Q: How can a small protein grip a site made of an exposed strand edge, with backbone groups to satisfy, and a largely hydrophobic patch beside it? The target is a TNase-like domain-containing protein from Alphaproteobacteria, and the binder a 71-residue minibinder.

Target: MRLFGIDAPEMDHPYGKQAKWAMVKLCKGHLITAEIVDEDAHGRTVARCLLPDGRDLSAELVKQGLALDWPKYSGGKYRGLETEGVRKKLWRAAVRQQGRAELWDKYPTAQQRRDNS

Starting binder: SRRRLRRDIRRLQRLIREAPTSPRARREFERLARRVLREYPDIVAMFIDLRGRTLKIFTPRGTEEYPIPPP

The two are predicted to dock like this:
């Protein structure tokens, strides 16, 4: 299952673990209501998820600077919640939205360099 | 135990099926869900489909899906 309308860093990219832990912390111990809004090209469900107090999980990650709005899917819903400088901080997600993910190969992470040796 | 968890999940599935027409079943579902979350610390969170067709349990190992049987 994927969260609606946002683009979070991959687990093996910078901030990926922090984004995962932020999501875990937000969800821990809660019954979350999920509105299934679509299925992605890989058969995964895409859901808008609400905490018991009504907060949107996607919005919370964007507010924390751990995800970007993804206008193709959200229609721009979360753009105004993005933190200053987040598009530079999460540049791999930003270039993916532009169709330029090939730029990842030009600037591998230290982990990726070790794995490729 | 895993057997007790399965029994609790079956009760949750039954209660959410009844919840659209029974406010009492809705309250009992919420009470049981909170108790399960408290008693099974391996469970990070529970997700319920707004259309009531699945219950998903998120654990460190992944998501377990439980369909909501029709009446």
């Amino acid at each position: 299952m994927r969260l609606f309308g946002i683009d979070a860093p991959e687990m093996d990219h910078p901030y990926g673990k922090q984004a995962k832990w932020a999501m875990v912390k937000l969800c821990k111990g809660h019954l979350i209501t999920a509105e299934i809004v679509d299925e992605d090209a890989h058969g995964r469900t895409v859901a808008r998820c609400l905490l018991p107090d009504g907060r949107d999980l996607s919005a919370e990650l964007v507010k924390q600077g751990l995800a970007l709005d993804w206008p193709k899917y959200s229609g721009g819903k979360y753009r105004g919640l993005e933190t200053e400088g987040v598009r530079k901080k999460l540049w791999r997600a930003a270039v993916r939205q532009q169709g330029r993910a090939e730029l990842w190969d030009k600037y591998p992470t230290a982990q990726q360099r070790r794995d490729n040796s | 135990s895993r057997r007790r968890l399965r029994r609790d999940i079956r009760r949750l599935q039954r209660l959410i099926r009844e919840a659209p027409t029974s406010p009492r079943a809705r309250r009992e579902f919420e009470r049981l869900a909170r108790r399960v979350l408290r008693e099974y610390p391996d469970i990070v969170a529970m997700f319920i489909d707004l259309r009531g067709r699945t219950l998903k349990i998120f654990t460190p190992r992944g998501t377990e899906e439980y369909p909501i049987p029709p009446p």

A: The binder's first strand hydrogen-bonds to the backbone of target G29, H30, I32 and A34, while its second helix and second strand add side-chain contacts. Every structure and outcome here is predicted, not measured.

Q: Should a binder mutant with V to L at position 44 and R to F at 51 go into affinity maturation?

A: No; it is predicted to undermine binding. Loop residue F51 gains packing on target I36, but strand residue L44 loses valine's contact with target K28. Leucine's shape may fit less well.

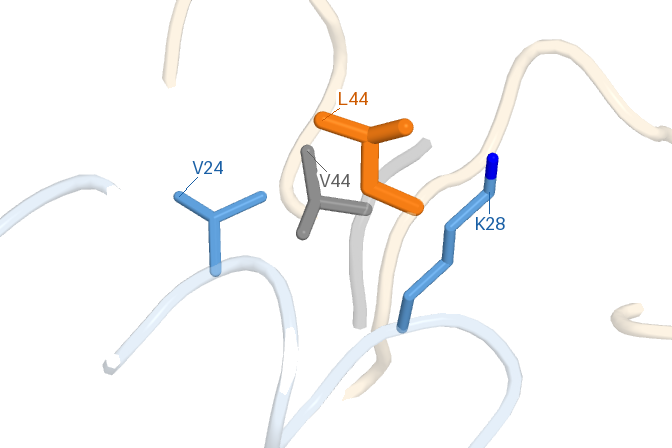
V to L at binder position 44 near target V24 and K28, with the old side chain gray, the new orange and target residues blue. The close-ups each come from a single predicted structure, whose polar contacts are dashed; the description keeps to bonds found in a majority of the models.

Q: Do F to W at position 29, I to V at 43, M to N at 46 and I to V at 48 weaken the interaction?

A: Yes, severely in the prediction, leaving no reliable arrangement. Binder F29, M46 and I48 all cover target L31 beforehand, so disrupting that hydrophobic cluster may be responsible.

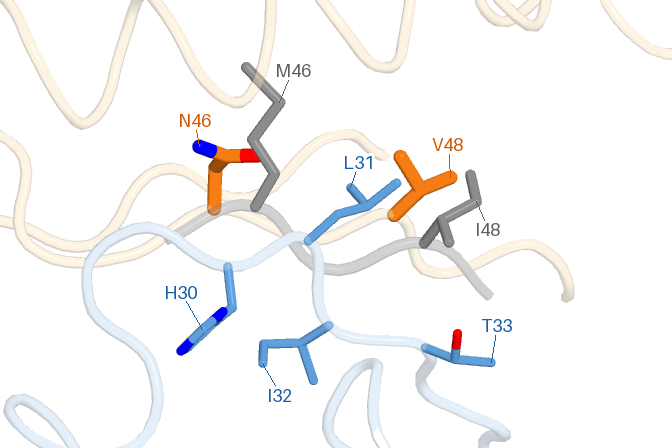
Replacements at binder positions 46 and 48, with target H30, L31, I32 and T33.

Q: What do F to I at position 29, L to T at 37, D to W at 49 and K to F at 56 do to the complex's strength?

A: They are expected to weaken it. New hydrogen bonds from T37 and packing by W49 on target I36 apparently cannot offset lost packing on target H30 and L31 and the lost hydrogen bond from K56 to target T45.

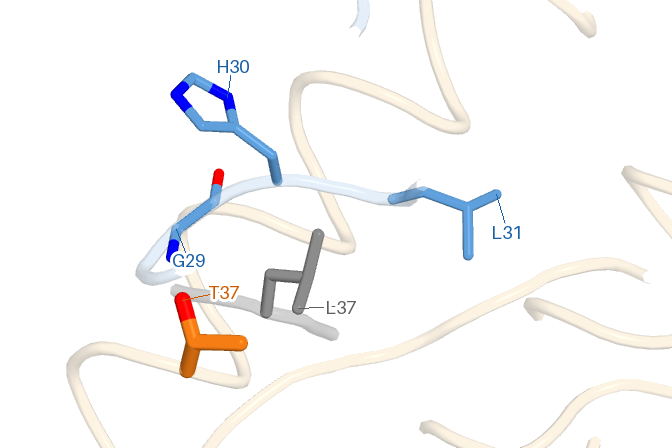
L to T at binder position 37, with target G29, H30 and L31.

Q: Are F to M at position 47 and L to H at 50 worth carrying forward?

A: No; predicted binding suffers. On the first strand, M47 keeps target M1 and I32 but trades C49 for A34. H50 loses leucine's backbone bond to target A34 and its packing on E35.

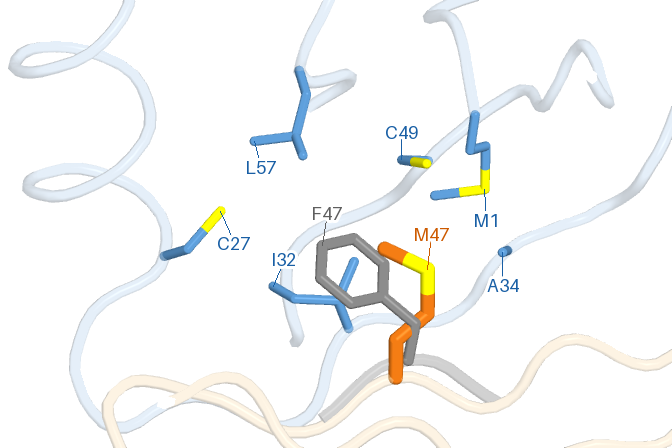
F to M at binder position 47, with target M1, I32, A34 and C49.

Q: Is the interaction weakened by F to I at position 29, V to Y at 44, F to Y at 47 and L to E at 50?

A: Yes, greatly; no dependable complex is predicted. Tyrosine may push a hydroxyl into F47's hydrophobic seat, though any of these replacements could contribute.

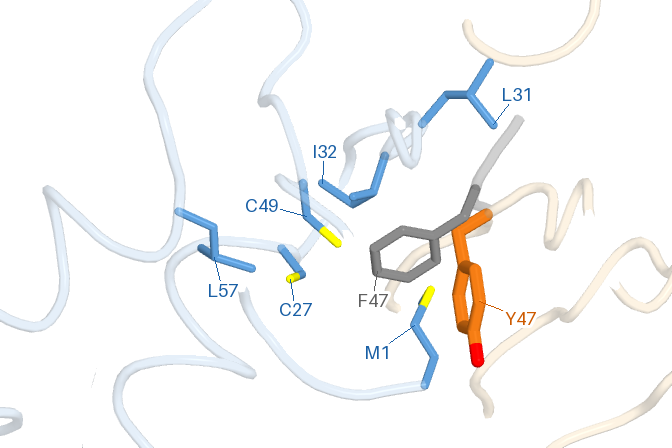
F to Y at binder position 47, with target M1, C27, I32 and C49.

Q: What do F to I at position 47 and L to M at 50 do to binding?

A: Nothing notable is predicted. I47 retains target M1 and I32 but loses C49, and M50 finds no lasting contact. The contacts don't explain this tolerance, and the starting design stays.

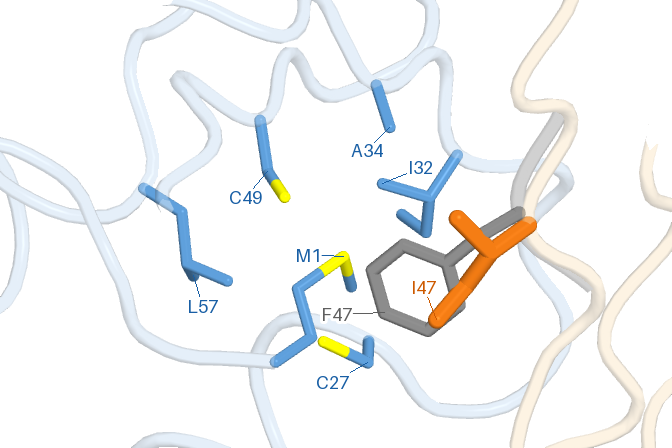
F to I at binder position 47, with target M1, I32 and C49.

Q: Should V to I at position 44 and R to Q at 51 go into affinity maturation?

A: Yes; they are predicted to boost binding, making this the best design so far. Isoleucine, beta-branched like valine, keeps the packing on target K28 and the backbone bond to G29. Q51 hydrogen-bonds to the backbone of target I36, which arginine only grazes. Either could help.

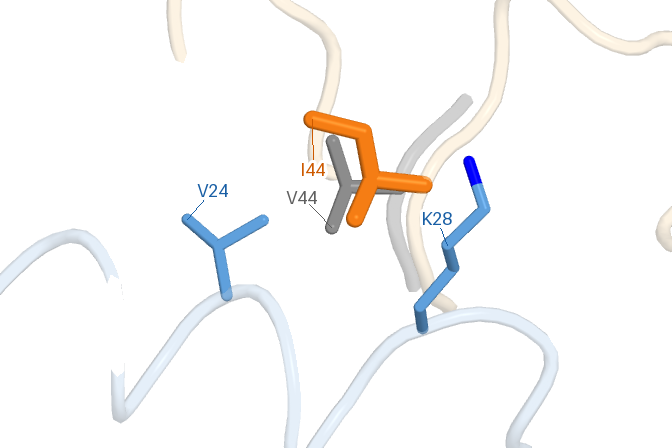
V to I at binder position 44, with target V24 and K28.

Q: Do A to E at position 33, L to I at 37, M to F at 46 and F to V at 47 weaken that design's interaction?

A: Yes, sharply; the modelled binder finds no settled placement. The first three positions surround target L31, where charge or altered shape may fit poorly, and valine may underfill F47's site.

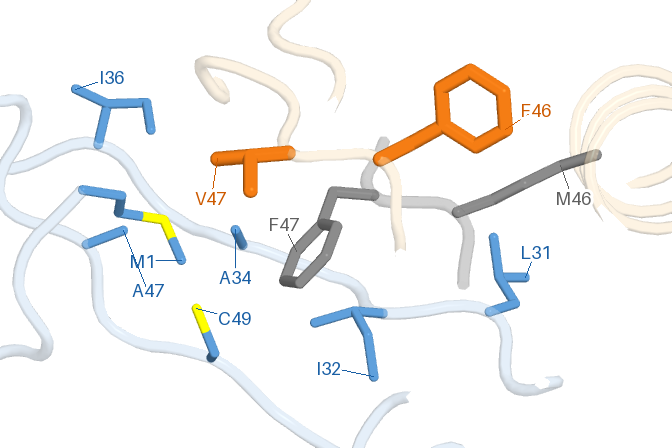
Replacements at binder positions 46 and 47, with target M1, L31, I32 and C49.

Q: How do L to E at position 37 and F to E at 47 affect the complex's strength?

A: Predicted binding falls steeply, with no trustworthy structure. L37 lies against target G29, H30 and L31, and F47 against M1, I32 and C49. Burying carboxylates there is probably costly.

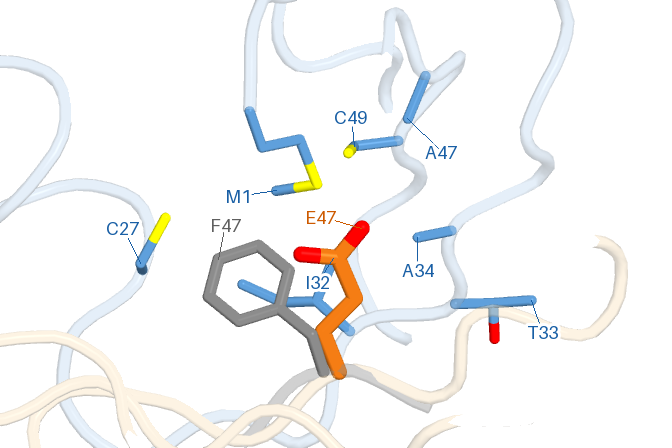
F to E at binder position 47, overlaid on the earlier design's pose, with target M1, I32 and C49.

Q: Should I to T at position 44 and G to N at 52 advance?

A: No; expected binding drops heavily, and the placement becomes uncertain. Polar threonine may cover target K28's hydrocarbon stem poorly, or the loop near target I36 may need glycine's flexibility.

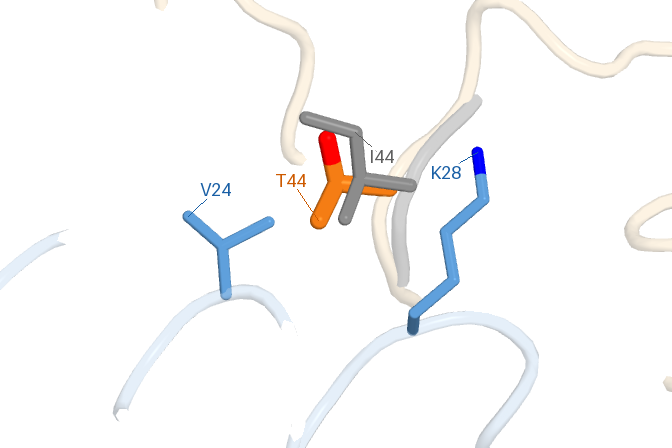
I to T at binder position 44, with target V24 and K28.

Q: Do L to F at position 37 and I to T at 48 weaken the interaction?

A: Yes, substantially, by prediction. F37 loses leucine's contact with target L31, while T48 keeps isoleucine's backbone bonds and L31 packing. So little change hardly explains the drop, though a hydroxyl beside L31 may be unfavorable.

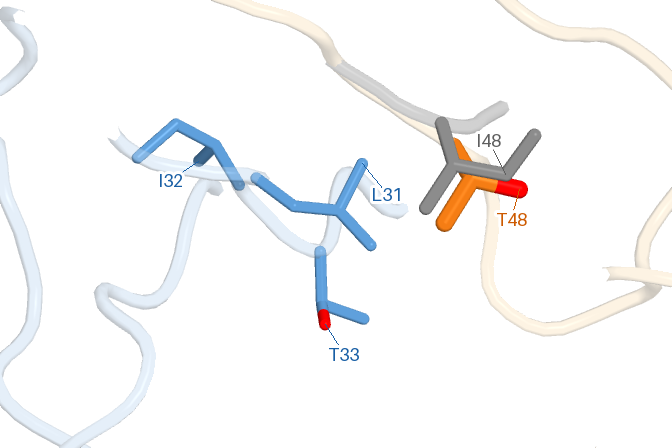
I to T at binder position 48, with target L31, I32 and T33.

Q: What do L to F at position 37, F to A at 47, L to F at 50 and Q to N at 51 do to the complex?

A: They greatly weaken predicted binding, leaving no credible arrangement. Alanine would leave F47's hydrophobic seat nearly empty, and the shorter asparagine may miss target I36's backbone.

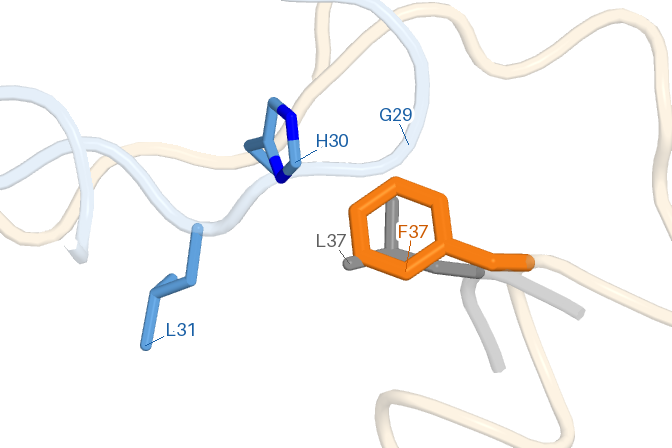
L to F at binder position 37, with target G29, H30 and L31.

Q: Should M to L at position 46, L to P at 50, F to M at 58 and E to R at 64 go into affinity maturation?

A: Yes; computed binding improves, and this becomes the best design so far. P50 packs on target T33 and E35, which leucine no longer reaches, and may stiffen the loop. L46 keeps its backbone bonds but releases target L31, M58 shifts from target V24 to C27, and R64 makes no lasting contact. The credit cannot be divided.

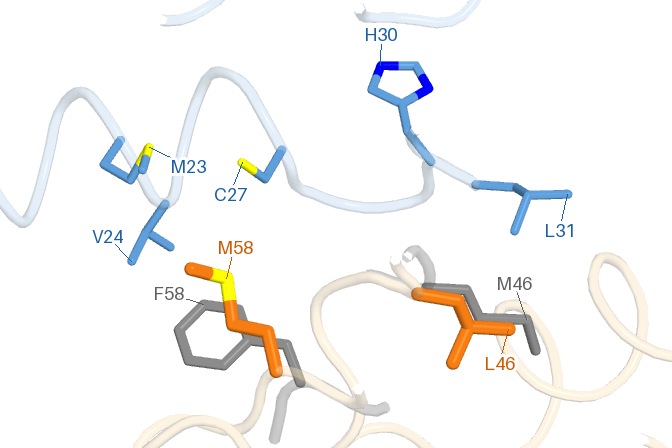
Replacements at binder positions 46 and 58, with target V24, C27, H30 and L31.

Q: Do L to A at position 37 and P to Y at 50 weaken the interaction?

A: No, the predicted interaction is essentially unaffected. Alanine still touches target G29 and H30, suggesting that this helix position needs little bulk. Y50 loses target T33 and E35, while binder E30 gains L31. Neither replacement is kept.

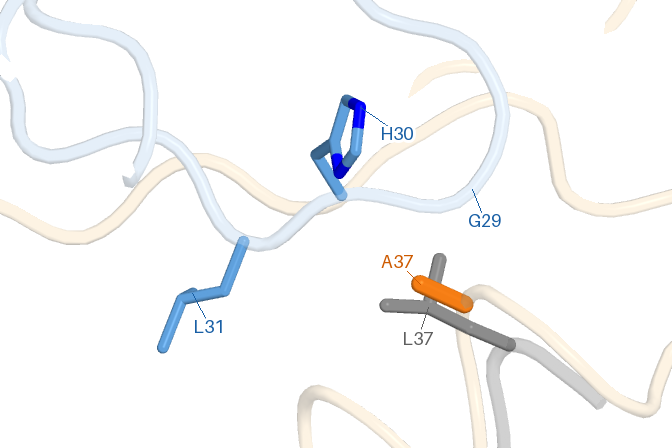
L to A at binder position 37, with target G29, H30 and L31.

Q: What do L to E at position 46 and R to Y at 53 do to the complex's strength?

A: They are expected to weaken it badly, with no convincing placement. R53 has no lasting target contact to lose, so the likelier cause is charge at position 46, whose backbone pairs with target H30 and I32.

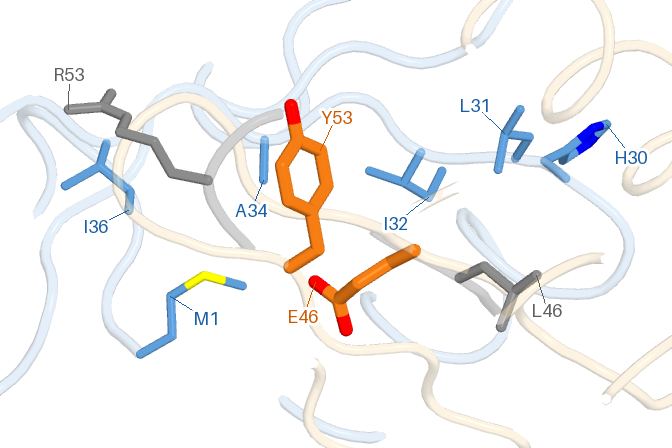
Replacements at binder positions 46 and 53, with target H30, L31, I32 and I36.

Q: Are I to A at position 48 and K to F at 56 worth carrying forward?

A: Yes; predicted binding strengthens, giving a new best design so far. A48 releases target L31 but keeps its backbone bonds. F56 packs on target T45 as well as lysine's partner M1, and binder M58 gains target M23 and V24. F56 makes no lasting contact in the earlier mutant carrying it, so its fit probably depends on its surroundings.

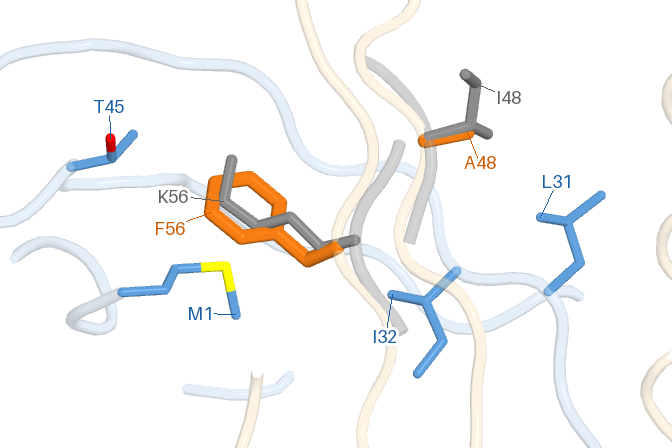
Replacements at binder positions 48 and 56, with target M1, L31, I32 and T45.

Q: Do E to R at position 30, L to Y at 46, F to M at 47 and D to P at 49 weaken the interaction?

A: Yes, greatly, in the prediction. Y46 gains target L31, but M47 loses phenylalanine's contacts with target M23, C27, A34 and C49. P49 only brushes target I36, and R30 drifts from L31. Thinner hydrophobic packing probably contributes.

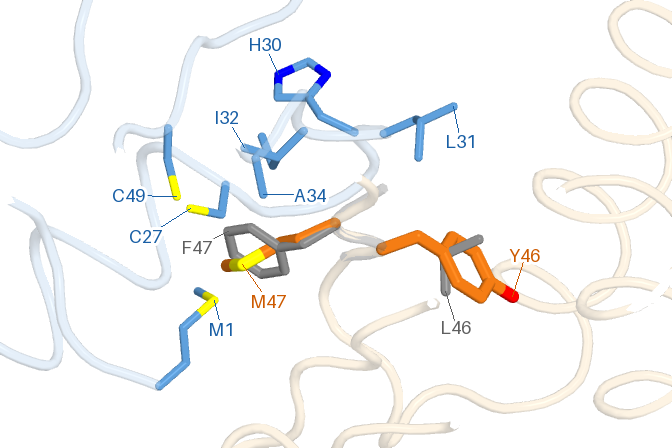
Replacements at binder positions 46 and 47, with target M1, C27, L31, I32 and C49.

Q: Which design is best overall?

A: The one carrying I44, L46, A48, P50, Q51, F56, M58 and R64, predicted to bind far better than the start.

Final binder: SRRRLRRDIRRLQRLIREAPTSPRARREFERLARRVLREYPDIIALFADPQGRTLFIMTPRGTREYPIPPP

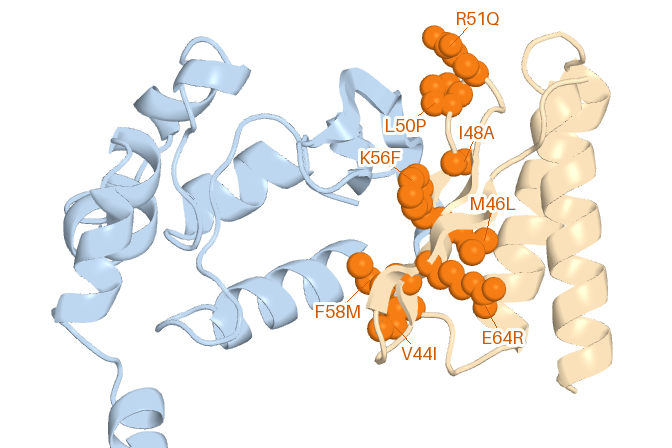
The final complex, with the target pale blue, the binder pale orange and side chains that differ from the start as orange spheres.

Q: What does this target want from a binder?

A: The predictions favor backbone pairing through binder positions 44, 46 and 48, with isoleucine at 44, leucine or methionine at 46, and room for alanine at 48. F47 fills the hydrophobic patch around target M1, I32 and C49, flanked by F56 and M58, although isoleucine is tolerated at 47 in an earlier mutant. Binder F29 and A33 cover target L31, leucine or alanine suits 37, and D49 and P50 meet the strand's far end.

The predictions discourage charged or polar side chains at 37, 44 and 46 to 48, very small ones at 47, and aromatics at 37, 44 and 46. Every mutant combines replacements, so these individual preferences remain inferences.